# Mutating a minibinder against a Microgenomates antitoxin

The target is an antitoxin from the Microgenomates group, or possibly one domain of it.

Target sequence: MPIKKTSSSDLIVKDPEILGGTPVITGTRIPVTLLARLLRVGYSDKIINYEYPSLTMEKILAFKKLIDGGYRVSASR

Starting binder: MDEERVRKIVEENGFKNIELEYDPINDMYFVKAKLPRRKKSDPSEIGLVTFNFAAYERDGYLVLELISSPKGAPEYEPPPIEKLEIKLD

Modelled complex:
């Protein structure tokens, strides 16, 4: 039975049709930089989800795990 | 493009209470702004719908592109488009 893991390649996507290819959280139009900033300034997961409903609690937690694992937010293209 | 020019363009498109924040990593602005919209059930009633979008330059245009669905929108007329491209002179 597979262990579900989240990696940067699974959670963070670039699509030329979404914000000009800006890295976003998969299944959303939310830039990775925006979510990183909200977390850095201290927004709770519930407030983030309220402001951006497409950022489910699961997606926010997965991103936090990437950050804890050393993922560095950067623009790439 | 500097913040003042972005703010002016956003104002010219009818938005109010504009909050801008620059993202130097992606060279774009995160914009939170309100747009007056008519209530579907009573068009004489006007409310402010909150929009969250990014503003960025591409190919001689300023692009205003929704980041998420506008808050308060279900009871009000929908936003005109998800993406607006404004030609820069």
């Amino acid at each position: 039975m597979p262990i579900k893991k989240t990696s940067s390649s699974d959670l963070i996507v670039k699509d030329p049709e979404i914000l000009g290819g800006t890295p976003v959280i998969t299944g959303t139009r939310i830039p990775v930089t925006l979510l990183a900033r909200l977390l850095r300034v201290g927004y709770s997961d519930k407030i983030i989800n309220y402001e951006y409903p497409s950022l489910t609690m699961e997606k926010i937690l997965a991103f936090k795990k990437l950050i804890d694992g050393g993922y560095r937010v950067s623009a790439s293209r | 493009m500097d913040e003042e020019r972005v703010r002016k363009i956003v104002e010219e498109n009818g938005f109010k209470n504009i909050e801008l924040e620059y993202d130097p990593i992606n060279d774009m602005y995160f914009v939170k702004a309100k747009l007056p919209r008519r209530k579907k059930s009573d068009p004489s009633e006007i409310g402010l719908v909150t929009f969250n979008f990014a503003a960025y330059e591409r190919d001689g245009y300023l692009v205003l592109e929704l980041i998420s669905s506008p808050k308060g929108a279900p009871e009000y007329e929908p936003p005109p488009i998800e993406k607006l491209e404004i030609k820069l002179d």

Every structure and binding outcome described here is a computed prediction, not a measurement.

Step 1. D23S mutates the binder's Asp23, on strand 1, which hydrogen-bonds to and packs against Thr33 in a target helix. The variant shows much poorer predicted binding than the starting design and is dropped. Ser23 only grazes Thr33. The binder's Asn26 now leans on Thr33, and both it and Met28 lose their packing against the target's Thr22. Aspartate's reach and shape probably help hold this whole corner in place.

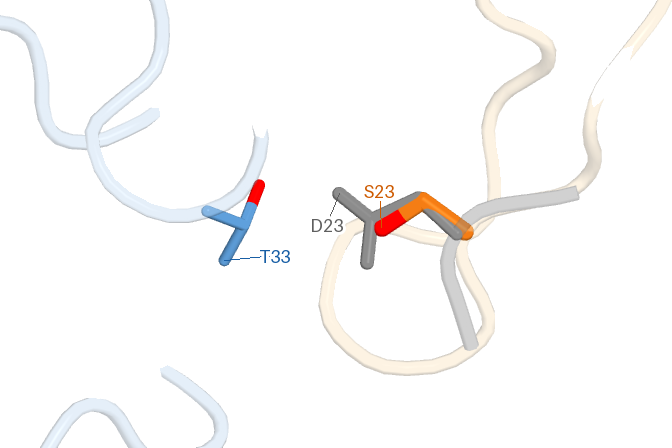
D23S beside the target's Thr33, with the old side chain in gray, the new one in orange and target residues in blue. The close-ups each come from a single predicted structure, whose polar contacts are dashed; only those that persist from model to model count as bonds in the text.

Step 2. F30H and S68F come together. Phe30, on strand 2, rests on the target's Pro31 and Leu34, while Ser68, on strand 4, only brushes Ile30, Glu51 and Tyr52. Basically, the pair pushes predicted binding downward, and it is set aside. His30 contacts the target's Thr33 and Leu34 and hydrogen-bonds to Arg37, but it leaves Pro31, and the binder's Glu21 loses its salt bridge to Arg37. Phe68 packs against the target's Tyr52. A polar ring may suit the nonpolar Pro31 and Leu34 patch poorly, though either mutation could be responsible.

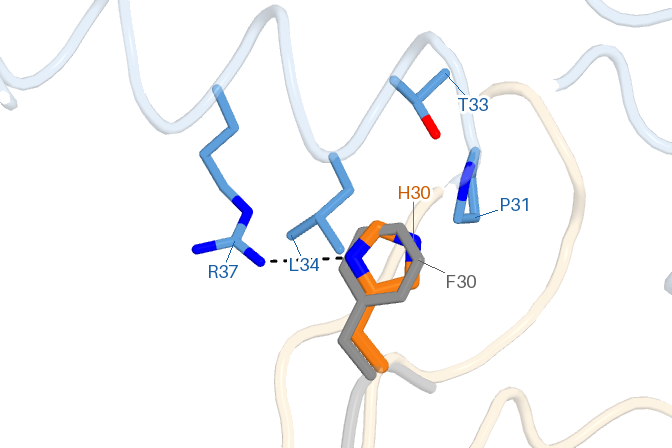
F30H with the target's Pro31, Thr33, Leu34 and Arg37.

Step 3. D23Q and E65Q replace acids with neutral amides. Asp23 holds the target's Thr33. Glu65, on strand 4, packs against the target's Leu19 and Arg29, bonding to the backbone of the former and forming a salt bridge with the latter. The pair seems to hurt predicted binding badly and is not kept. Gln23 retains the hydrogen bond to Thr33 but not the packing, and the binder's Ile25 and Asn26 also lose contacts there. Gln65 bonds to the target backbone at Glu17 and Leu19 but gives up Arg29. Both the loosened Thr33 site and the lost charge pair are plausible causes.

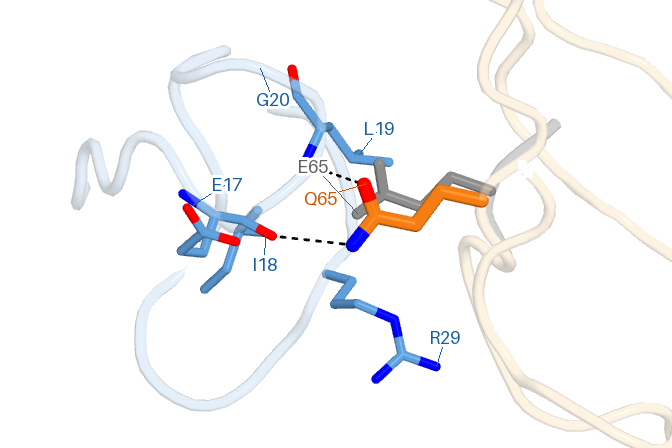
E65Q with the target's Glu17, Leu19 and Arg29 among the surrounding residues.

Step 4. N26D accompanies S68H. Asn26, in a binder loop, lies against the target's Thr22 and hydrogen-bonds to Thr33, while Ser68 makes only glancing contact. This variant shows poorer predicted binding, so the starting design stays. Asp26 keeps the same contacts and His68 adds packing against the target's Tyr52, so the contacts do not explain the decline. A new negative charge near the binder's Asp23 could be unfavorable, as could extra bulk at position 68.

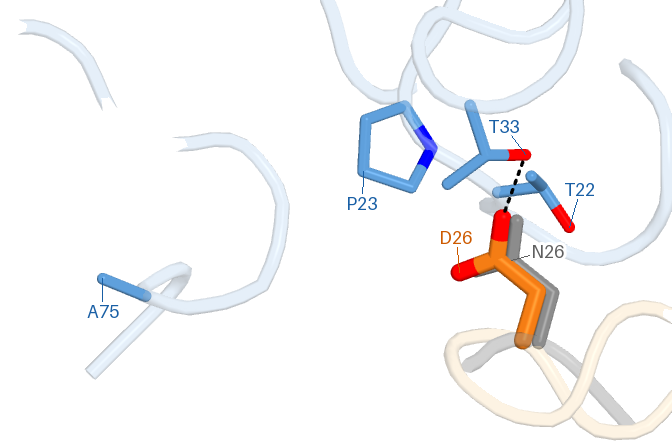
N26D with the target's Thr22, Pro23, Thr33 and Ala75.

Step 5. D2S and D89N alter loop residues at opposite ends of the binder, neither in steady contact with the target. Together they push predicted binding upward, and the variant becomes the best design so far. Ser2 and Asn89 also stay clear of the target, although the backbone of the binder's Tyr22 gains a hydrogen bond to the target's Arg37. Any effect is presumably indirect, perhaps through reduced negative charge, and neither mutation can be credited alone.

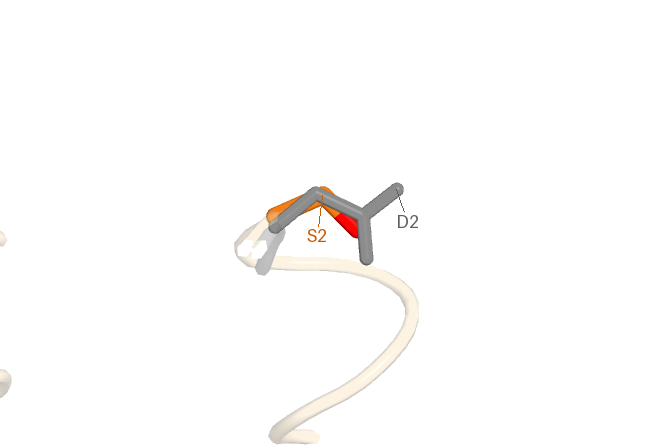
D2S, with no target residue close enough to draw.

Step 6. D23E and N26R change residues that each hydrogen-bond to the target's Thr33, with Asp23 also packing there and Asn26 against Thr22. The combination seems to hurt predicted binding severely and is discarded. Glu23 still touches Thr33, while Arg26 bonds to the target's Thr22 and lies against it and Pro23. Neither now hydrogen-bonds to Thr33. Glutamate preserves the charge, so the longer side chains may simply misplace their polar groups.

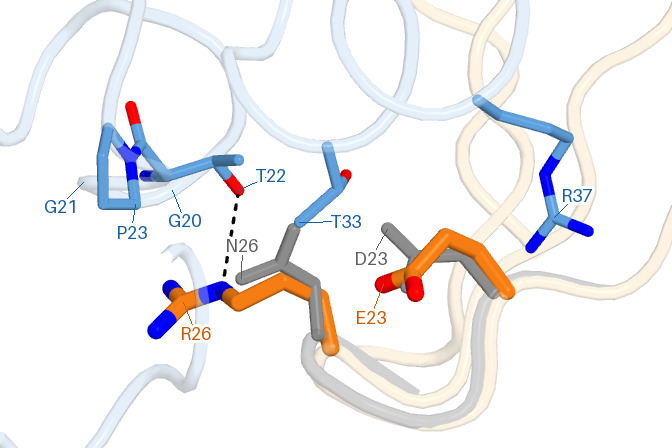
N26R and D23E with the target's Thr22, Pro23 and Thr33 among the nearby residues.

Step 7. I81N puts a polar amide in place of a nonpolar loop residue that has no steady target contact. The variant shows better predicted binding and is carried forward as the best design so far. Asn81 makes no steady contact either, but the binder's 68 to 71 segment adjusts. Ser68 bonds to the backbone of the target's Glu51, Pro70 packs against Glu51, and Lys71 trades a bond to the Tyr50 backbone for one to Asn49. The mutation may act indirectly, by changing how this segment settles.

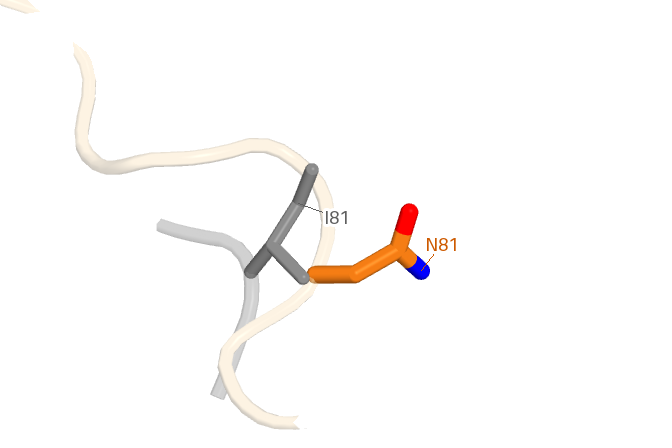
I81N, with no target residue near enough to be shown.

Step 8. P70R mutates the loop proline that rests against Tyr50 and Glu51 in a target helix. Basically, it moves predicted binding upward, and it joins the best design so far. Arg70 preserves that packing and adds a salt bridge to Glu51. The binder's Asn52 gains a hydrogen bond to Glu51, while Ser68 loses its bond to that residue's backbone. Arginine probably fits because its long stem can pack while its positive tip meets the carboxylate.

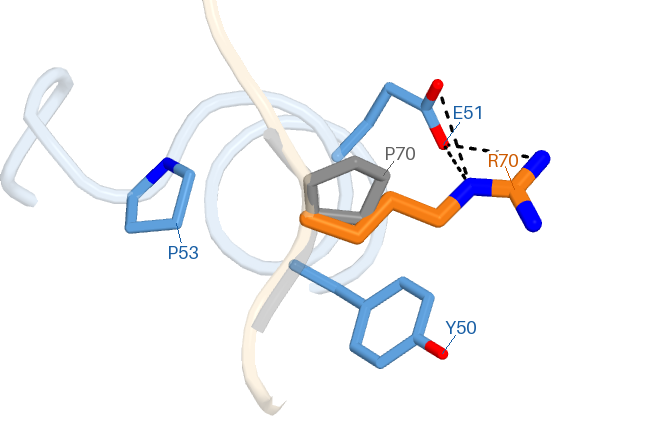
P70R with the target's Tyr50, Glu51 and Pro53.

Step 9. S68K is paired with K71E. Ser68 now packs against the target's Tyr52. Lys71, in the following loop, lies against the target's Asn49, Tyr50 and Pro53, hydrogen-bonds to Asn49 and pairs backbone to backbone with Tyr50. The mutations seem to hurt predicted binding greatly, and neither is retained. Lys68 keeps the Tyr52 contact and bonds to the Glu51 backbone, but Glu71 has no lasting hold on the target. The binder's Lys32 and Asn52 lose their links to Glu51 as well. Repulsion between Glu71 and the target's Glu51 is a likely cause, although Lys68 may contribute.

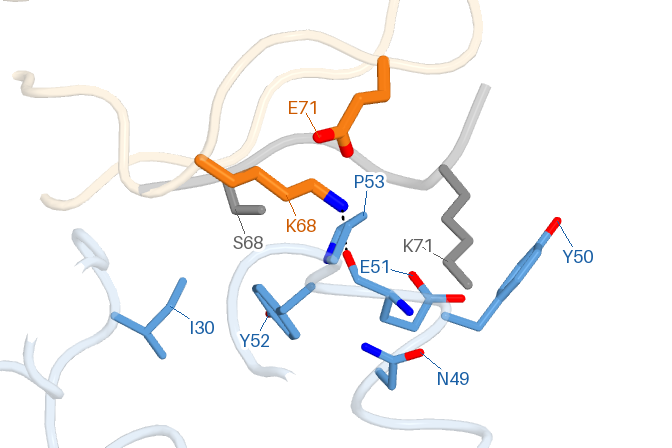
S68K and K71E with the target's Ile30 and Asn49 through Pro53.

Step 10. D23T places a branched, neutral side chain where Asp23 bonds to and packs against the target's Thr33. The variant shows far poorer predicted binding and is dropped. Thr23 makes no steady contact, and the binder's Asn26 and Met28 again come away from the target's Thr22. Serine and threonine each fare badly alone, and glutamine and glutamate do so in pairs, suggesting that this site needs aspartate's particular combination of length and carboxylate.

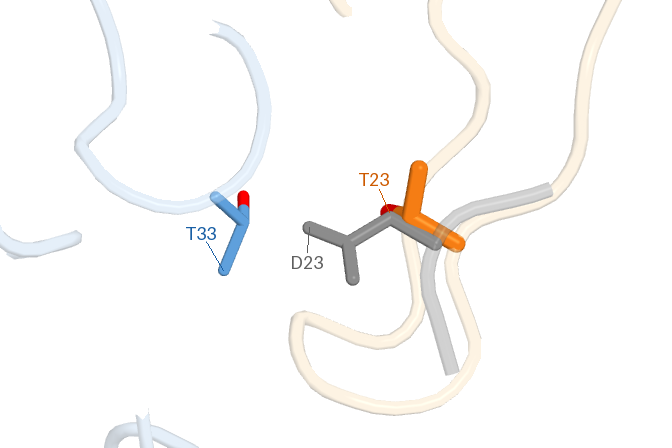
D23T beside the target's Thr33.

Step 11. K32Y replaces the strand 2 lysine that forms a salt bridge with the target's Glu51. It pushes predicted binding downward, leaving the best design so far unchanged. Tyr32 finds no steady partner. The binder's Asn52 switches its hydrogen bond from Glu51 to the target's Tyr52, while Ile67 loses packing against Tyr52 and Arg70 against Tyr50. The lysine's charge probably helps organize the contacts around Glu51.

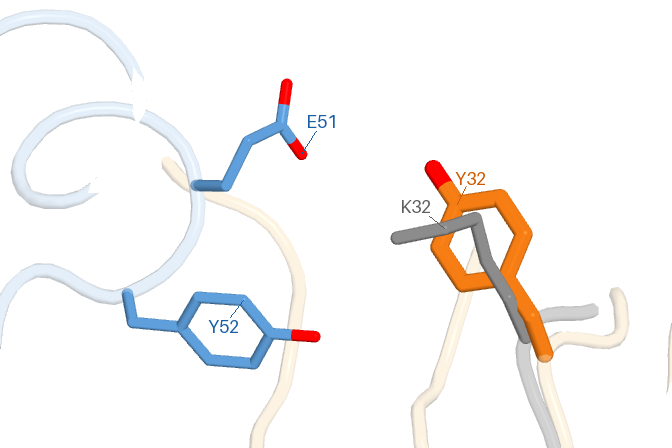
K32Y with the target's Glu51 and Tyr52.

Step 12. K32I arrives with R58K. Lys32 pairs with the target's Glu51, whereas Arg58, on strand 3, only skims Gly20. The pair seems to hurt predicted binding sharply and is not adopted. Neither new residue contacts the target steadily. The binder's Asn52 again bonds to Tyr52 instead of Glu51, this time losing its packing, and Ile67 comes off the target's Leu34. The missing salt bridge likely matters, as in step 11, but the larger decline could also involve R58K.

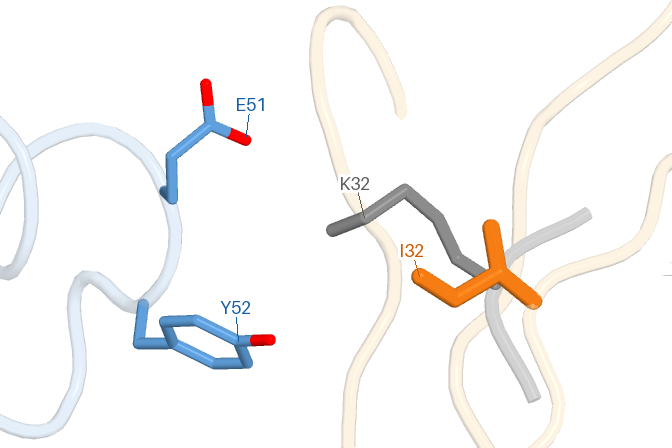
K32I with the target's Glu51 and Tyr52.

Step 13. I25V shortens a loop residue that sits against the target's Thr33, Val73, Ser74 and Ala75. The variant shows essentially unchanged predicted binding, so Ile25 stays. Val25 keeps all of these contacts except Val73, which suggests that reaching Val73 adds little.

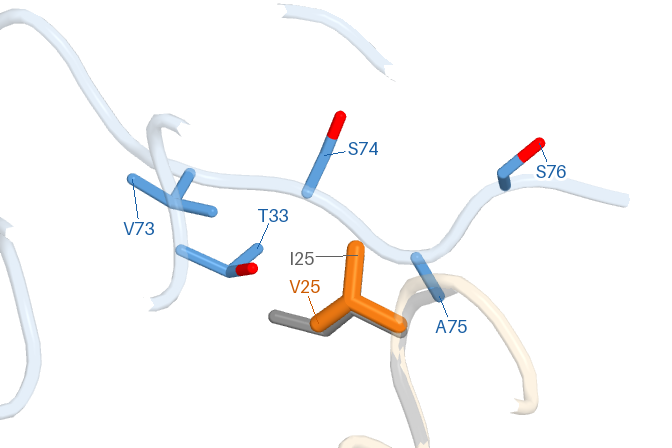
I25V with the target's Thr33 and Val73 through Ser76.

Step 14. I25M tries a flexible, unbranched side chain against the same patch of Thr33 and Val73 through Ala75. Basically, predicted binding goes nowhere, and Ile25 is again retained. Met25 touches only Thr33 and Ser74, and the binder's Asn52 loses its bond to the target's Glu51. The site appears tolerant of different nonpolar shapes.

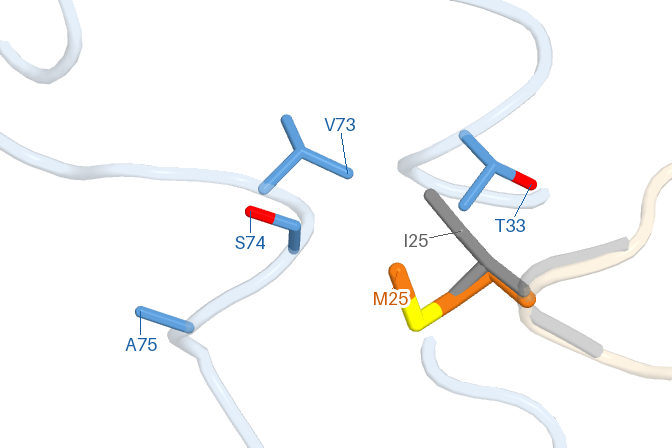
I25M with the target's Thr33, Val73, Ser74 and Ala75.

Step 15. R70L removes the charge from the residue that packs against the target's Tyr50 and Glu51 and forms a salt bridge with the latter. It seems to hurt predicted binding, so Arg70 remains. Leu70 keeps the packing but cannot form the salt bridge, and the binder's Ser68 regains its bond to the Glu51 backbone. Proline and leucine both pack here yet trail arginine, which points to the charge as the useful feature.

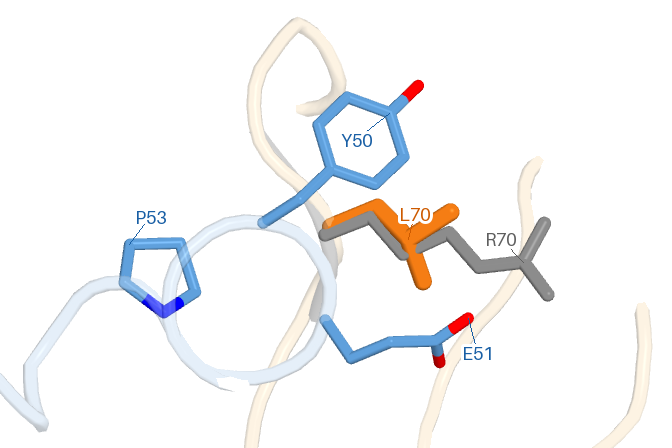
R70L with the target's Tyr50, Glu51 and Pro53.

Step 16. F30I and N52A both shrink side chains. Phe30 covers the target's Pro31 and Leu34, while Asn52, on strand 3, bonds to Glu51 and packs against Tyr52. The variant shows poorer predicted binding and is set aside. Ile30 and Ala52 make only faint contact. The binder's Met28 shifts from the target's Thr22 to Pro31, Ile67 leaves Leu34, and Lys71 loses its bond to Asn49. The smaller residues probably underfill the interface, though their effects cannot be separated.

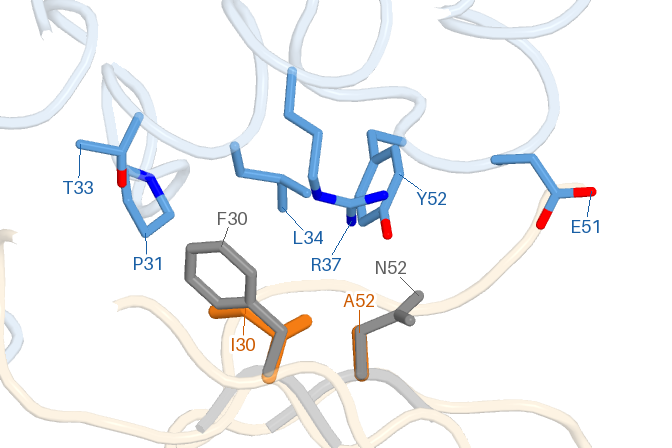
F30I and N52A with the target's Pro31, Leu34, Glu51 and Tyr52 among the residues drawn.

The best design overall comes from step 8 and carries D2S, P70R, I81N and D89N. Its predicted binding is far better than that of the starting design, and its interface is modelled with confidence.

Final binder: MSEERVRKIVEENGFKNIELEYDPINDMYFVKAKLPRRKKSDPSEIGLVTFNFAAYERDGYLVLELISSRKGAPEYEPPPNEKLEIKLN

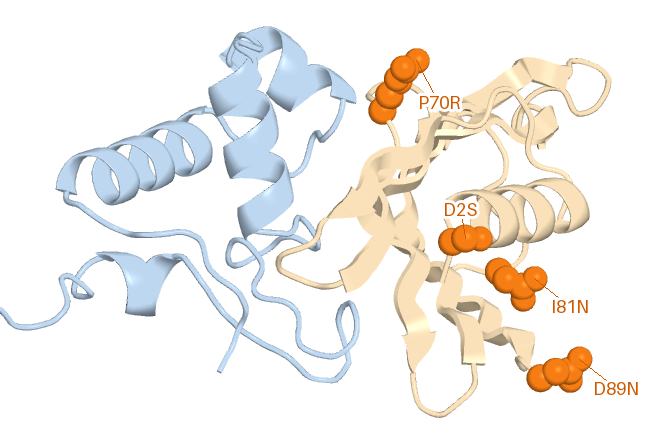
The final complex, with the target in pale blue, the binder in pale orange and side chains that differ from the start as orange spheres.

For this target, the predictions favor a binder with aspartate at position 23, facing the target's Thr33 and accompanied by Asn26. They also favor positive side chains at binder positions 32 and 70, both paired with the target's Glu51. Neighboring position 25 accepts isoleucine, valine or methionine about equally.

Evidence from paired mutations is less direct, but it supports keeping the binder's Phe30 over the target's Pro31 and Leu34, Asn52 against Glu51 and Tyr52, Glu65 opposite Arg29, and Lys71 along Asn49, Tyr50 and Pro53. Other binder contacts were never mutated, so their importance is untested: Glu21 with the target's Arg37, Met28 with Thr22, Tyr56 with Leu19 and Gly20, the Leu66 backbone with Arg29, and Ile67 with the largely nonpolar surface around Ile30, Pro31 and Leu34.

The predictions argue against replacing Asp23, even conservatively, and against removing positive charge near the target's Glu51. More tentatively, they disfavor an acid at binder position 71 or a large side chain at 68, each tried only alongside another mutation. Neutral polar residues at binder positions 2, 81 and 89, away from the target, go with better predicted binding, apparently through indirect effects.